# Side-chain swaps in a minibinder against a Robinsoniella DUF1653 protein

The target is a DUF1653 domain-containing protein from Robinsoniella.

Target sequence: MRGLLSREIEQYGFICHCTEKDEMYYLTTGKTTTLYIIGSAEPHDEYEDEEEFYYTFFKEKRWQENAEIETYADHLDLLQMAERVHKYMANRARYVTTLKNMELRKQQKERMRYDK

Starting binder: QSSLEAALEFFKLLFEIAVTKLARFGVQDPSFIEVVKNASAEELKSEFKEIKKLFKSLDLSPSQKEEAQDLIMGVDDMQTIFDDLLEDEQ

Co-folded model of the target and the binder:
């Protein structure tokens, strides 16, 4: 099921569990690590019969019997949260590319060891 | 092995960047330089916890807080990759 934030972040592979009032998105980034975005409708201050969604973005790392949570952003509206997630994913892509380049260097070194 | 070595090397690079940002924000601690030179993965993880505490304790401008948060997110992502590589090696 798609929520309001889905259109902005679906390109990243988040799984969505959303209703009219509550939105949850998650992305497993490792064996023990999951990104979460949770959002819920809140009454608008000025127009009480209107609702606006506010979101929290955090990472959960679980190991054995423990869990650790790192909150990246709290109580952001739809556009603010979309921007925050885009910034995170851009930063992640930069780091992943750097690691791949370092791995390619190691592969080139290994290939030279096997050349005849 | 080669992936684990590359990840550790990148993790050390992120630590150097973090120390540089701390210096720009007015925190200079030469012991961090020694950590980069000799650190194991576990030592780097411990020192990043201290760096997070330092960033939180500083009276940073909004833009400086954003820079610190962006770095912390990147460190957390690399730590996740590193931990997964270690588990796969066992």

Every structure and binding effect described here is computed, not measured.

## Trial 1

Change: Asp77Phe. Verdict: predicted to stabilize binding. On binder helix 4, Asp77 hydrogen-bonds to target Tyr88 and forms a salt bridge with Arg92. Phenylalanine instead lies against target Arg92, Tyr95 and Val96, suggesting that nonpolar coverage is worth more here than the polar bonds. This design becomes the reference.

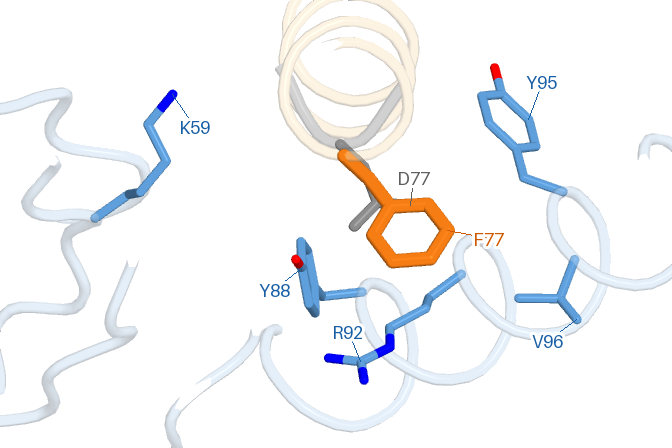
Asp77Phe, with the old side chain gray, the new one orange, and target residues including Arg92, Tyr95 and Val96 blue. In every panel, a dashed line is a polar contact in that particular model; only those that persist from model to model count as bonds in the text.

## Trial 2

Phe10Leu — predicted call: far worse. The helix 1 phenylalanine rests against target Tyr95, Thr98 and Met102; with leucine, the binder cannot be placed reliably. A smaller, nonaromatic side chain may leave this patch underfilled. The reference stays.

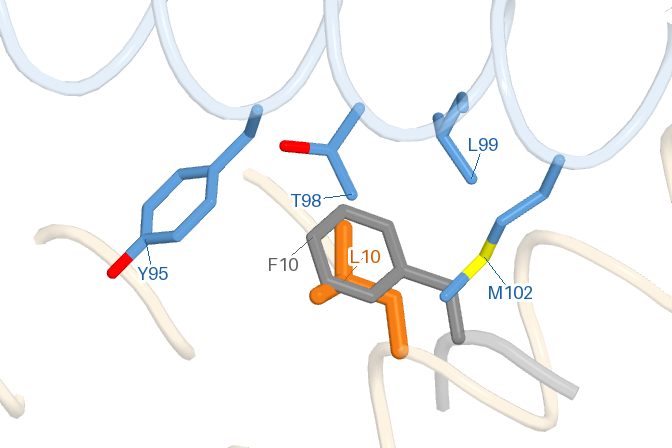
Phe10Leu beside target Tyr95, Thr98, Leu99 and Met102.

## Trial 3

If Phe10Leu + Glu87Ala were made, binding would probably be severely compromised. Besides the ring, this removes a helix 4 glutamate that touches target Lys31. No dependable complex emerges, but Phe10Leu alone already does that, so the alanine's effect is unknown. Neither swap is kept.

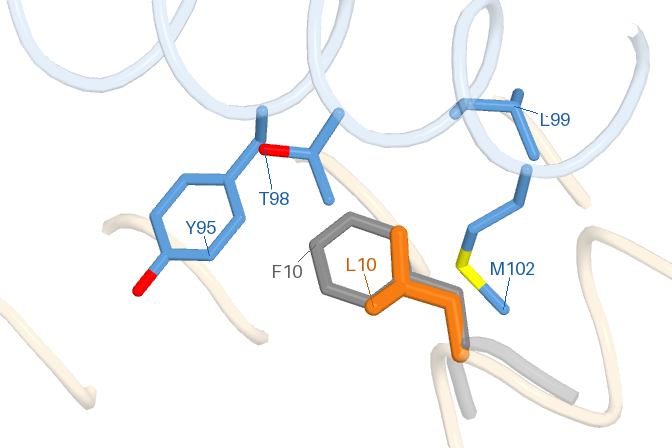
Phe10Leu, one of the pair, with target Tyr95, Thr98 and Met102.

## Trial 4

Change: Ser3Lys + Phe10Tyr. Verdict: predicted to destabilize binding. On helix 1, lysine touches target Glu103 but loses serine's hydrogen bond to it. Tyrosine keeps the ring's contacts and adds target Leu99. Either the lost bond or a hydroxyl in a nonpolar patch could be responsible. The reference stands.

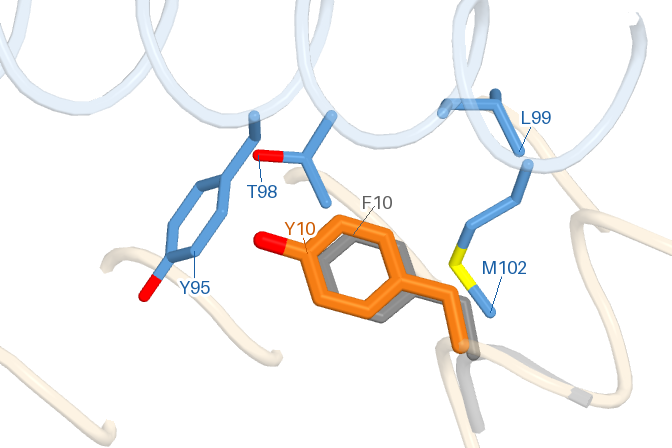
Phe10Tyr against target Tyr95, Thr98, Leu99 and Met102.

## Trial 5

Ile33Val — predicted call: no real difference. Neither side chain at this helix 2 position keeps contact with the target, which fits the result. Ile33 stays.

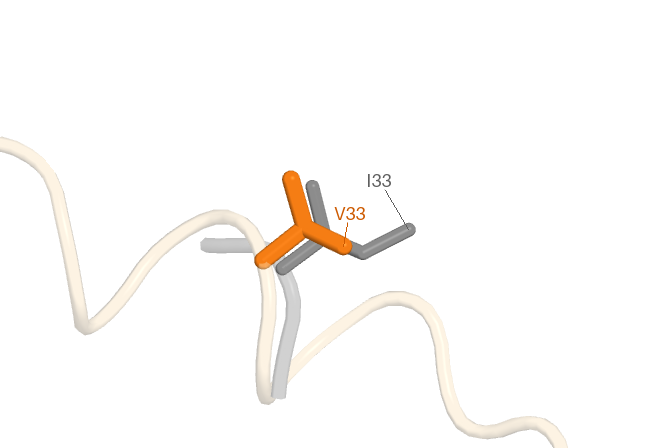
Ile33Val, with no target residue near enough to draw.

## Trial 6

With Thr80Ser, binding would probably be compromised. Threonine on helix 4 sits against target Thr33, whereas serine hydrogen-bonds to it. The bond apparently does not repay the loss of threonine's methyl group, and Thr80 is retained.

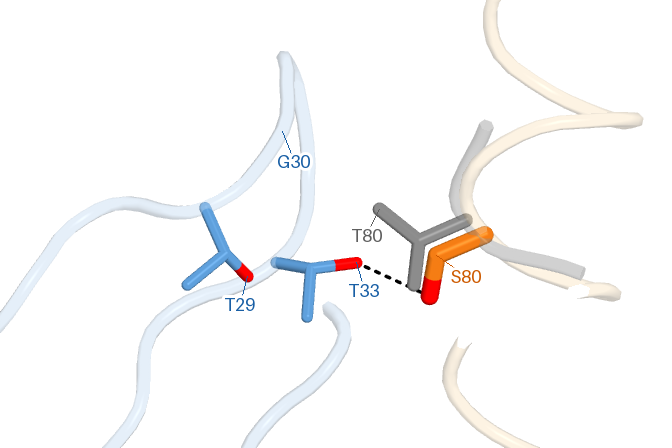
Thr80Ser near target Thr29, Gly30 and Thr33.

## Trial 7

Change: Glu5Ala. Verdict: predicted neutral for binding. Both residues touch target Lys106 from helix 1, so the acid group seems to add little. The reference is unchanged.

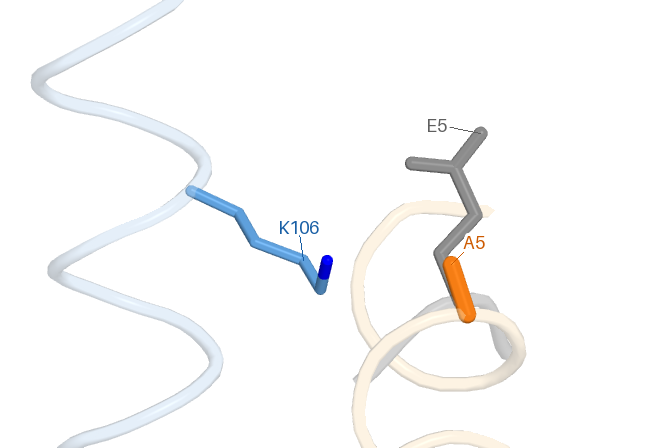
Glu5Ala beside target Lys106.

## Trial 8

Gln69Met + Asp83Glu — predicted call: better. On helix 4, Gln69 only grazes target Tyr72 and Arg84, while methionine settles against the Tyr72 ring, a suitable partner for its flexible, nonpolar chain. Glu83 preserves aspartate's salt bridge to target Lys61 with a longer reach. Their contributions cannot be separated, and both enter the reference.

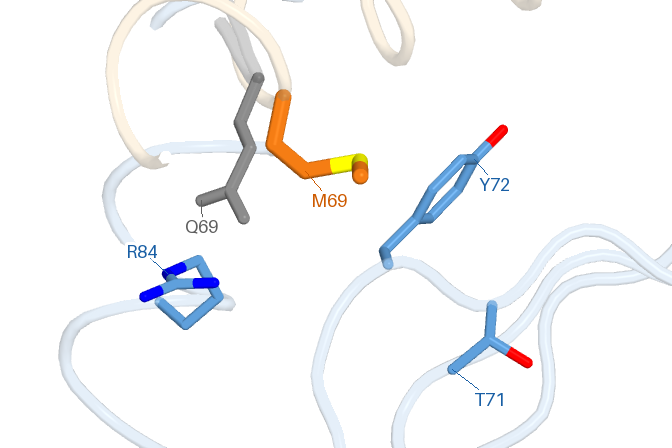
Gln69Met with target Thr71, Tyr72 and Arg84.

## Trial 9

If Val75Tyr + Asp84Tyr were made, binding would probably suffer badly. On helix 4, Val75 just brushes target Tyr95, and Asp84 hydrogen-bonds to the backbone of target Lys31. The variant has no trustworthy bound arrangement, perhaps through crowding or loss of that bond. Both swaps are dropped.

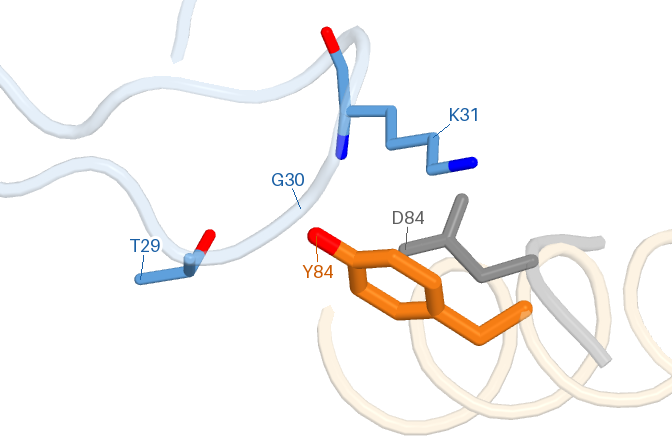
Asp84Tyr near target Thr29, Gly30 and Lys31.

## Trial 10

Change: Glu83Gly + Asp84Ile. Verdict: predicted to destabilize binding strongly. The pair removes the acids that engage target Lys61 and Lys31, and glycine may also loosen helix 4. The binder's placement becomes uncertain, leaving no new contacts to interpret. The reference holds.

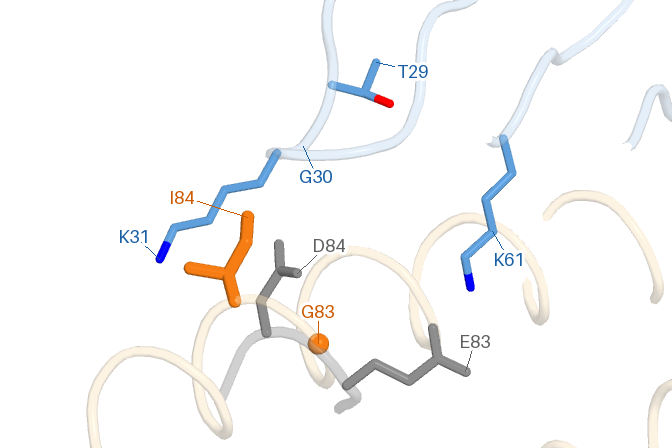
Glu83Gly + Asp84Ile with target Thr29, Gly30, Lys31 and Lys61.

## Trial 11

Gly74Asn — predicted call: worse. Glycine on helix 4 scarcely reaches target Tyr95; asparagine presses against it and adds a hydrogen bond, while binder Glu66 gains a salt bridge to target Arg84. These gains do not explain the decline. Gly74 stays.

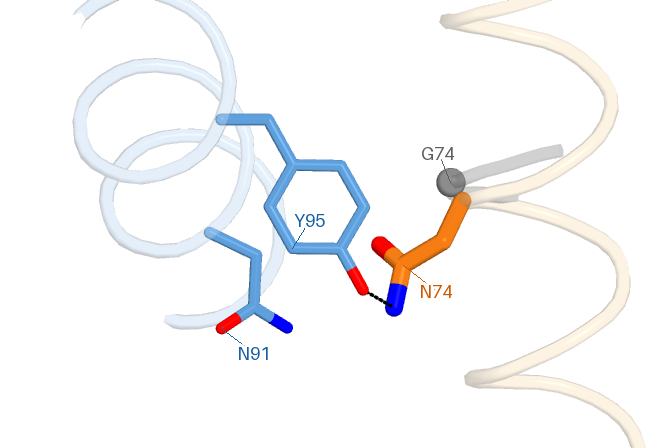
Gly74Asn beside target Asn91 and Tyr95.

## Trial 12

With Met69Arg, binding would probably be much weaker. Methionine leans on target Tyr72, and the arginine variant yields no reliable complex. One possible cause is a positive charge placed near target Arg84. Met69 is retained.

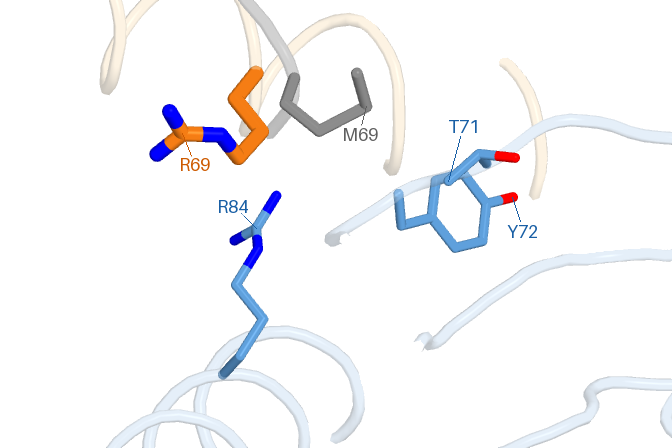
Met69Arg near target Thr71, Tyr72 and Arg84.

## Trial 13

Change: Phe77Ile. Verdict: predicted to stabilize binding. Isoleucine keeps contact with target Arg92 and Tyr95 and trades Val96 for Tyr88. Binder Ala7, Met73 and Asp76 gain packing against target Leu99, Lys87 and Glu70, respectively, while binder Glu5 and Ala6 lose packing around target Glu103 and Lys106. A more compact nonpolar residue may let the helices seat better. Ile77 joins the reference.

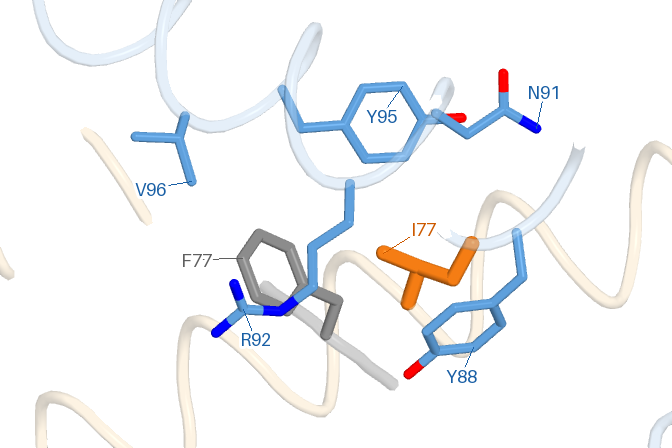
Phe77Ile among target Tyr88, Arg92, Tyr95 and Val96.

## Trial 14

Met69Tyr + Ile81Leu — predicted call: worse. Tyrosine loses methionine's now light contact with target Tyr72. On helix 4, leucine extends isoleucine's contact with target Tyr95 to Arg92 and Val96, and binder Lys45 gains a salt bridge to target Glu68. The contacts give no clear cause, and neither swap is kept.

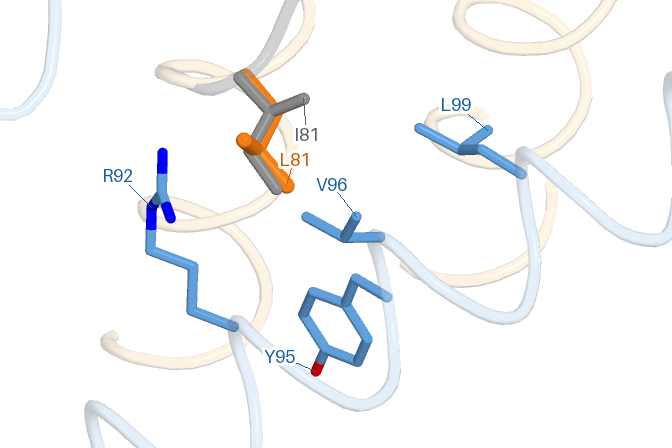
Ile81Leu with target Arg92, Tyr95, Val96 and Leu99.

## Trial 15

If Gln79Glu were made, binding would probably be compromised. Neither residue holds a target contact from this helix 4 position, so the effect may be indirect. Binder Asp70 loses its salt bridge to target Arg84, binder Lys45 approaches the like-charged target Lys61, and packing shifts along helix 1. Gln79 stays.

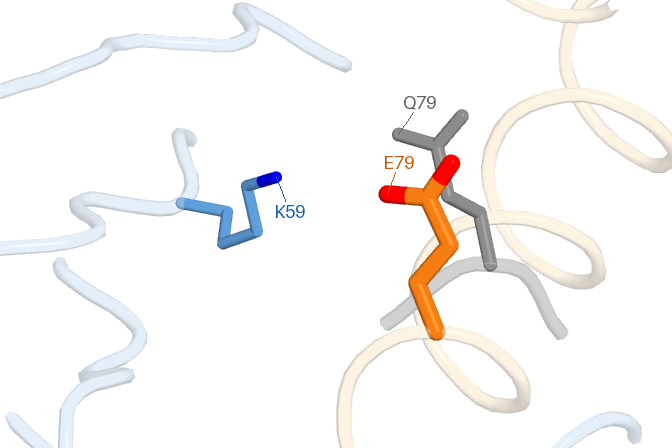
Gln79Glu near target Lys59.

## Trial 16

Change: Glu87Leu. Verdict: predicted to destabilize binding. In the reference, Glu87 hydrogen-bonds with target Lys31 and Thr32 and pairs with the charge of Lys61. Leucine keeps only packing against Thr32, and binder Asp84 loses its bond to target Thr33. Although binder Glu83 picks up a bridge to Lys61, this region seems to favor the polar network. Glu87 remains.

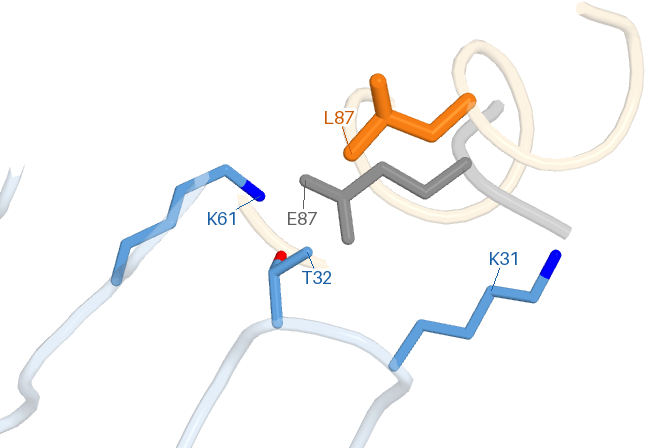
Glu87Leu with target Lys31, Thr32 and Lys61.

## Trial 17

Asp70Gln — predicted call: worse. Aspartate on helix 4 forms salt bridges with target Arg84 and Lys87. Glutamine touches Lys87 and hydrogen-bonds to target Asn91, while binder Glu66 takes up Arg84. A neutral amide appears a poorer match for this basic patch, and Asp70 is kept.

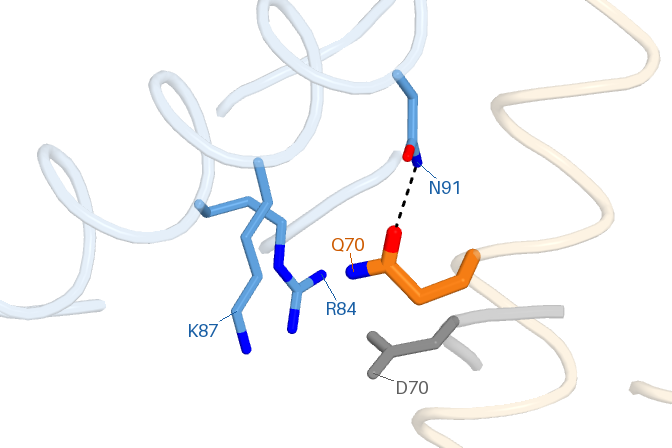
Asp70Gln beside target Arg84, Lys87 and Asn91.

## Trial 18

With Glu5Asp, binding would probably be about unchanged. Glutamate's salt bridge to target Lys106 fades to a glancing contact with the shorter aspartate. As with alanine, the position seems tolerant. The reference stands.

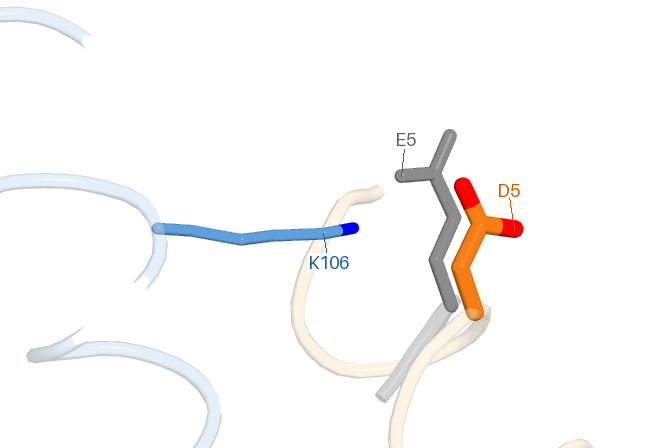
Glu5Asp beside target Lys106.

## The resulting design

The best design comes from trial 13 and carries Gln69Met + Asp77Ile + Asp83Glu. It is predicted to bind far better than the start, with a confidently modelled interface.

Final binder: QSSLEAALEFFKLLFEIAVTKLARFGVQDPSFIEVVKNASAEELKSEFKEIKKLFKSLDLSPSQKEEAMDLIMGVDIMQTIFEDLLEDEQ

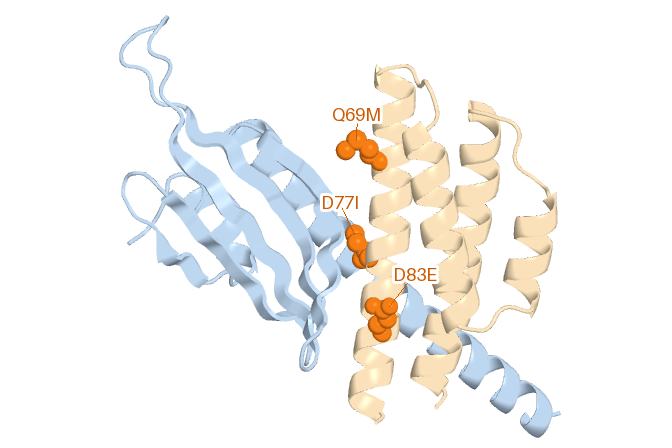
The final complex, with the target pale blue, the binder pale orange, and the side chains changed from the start as orange spheres.

## What this target wants

The predictions favor nonpolar coverage of the target helix around Tyr88, Arg92, Tyr95 and Leu99. At binder position 77, isoleucine does better than phenylalanine, which does better than aspartate. At position 10, phenylalanine is strongly preferred to leucine. Binder Leu14, Met73, Met78 and Ile81 complete this modelled surface, though none is tested alone.

Around it, the predictions favor acids facing the target's basic residues: binder Asp70 against Arg84 and Lys87, and binder Glu87 against Lys61. Threonine at 80 and glycine at 74 are also worth keeping. Met69 and Glu83 help as a pair, and support for Asp84 likewise comes only from paired swaps. Binder positions 5 and 33 tolerate the changes tried.

The predictions disfavor arginine at 69, glutamate at 79, and removing the acids at 70 or 87. An added hydrogen bond is not enough to justify a swap: serine at 80, asparagine at 74 and glutamine at 70 each make one, and each lowers predicted binding.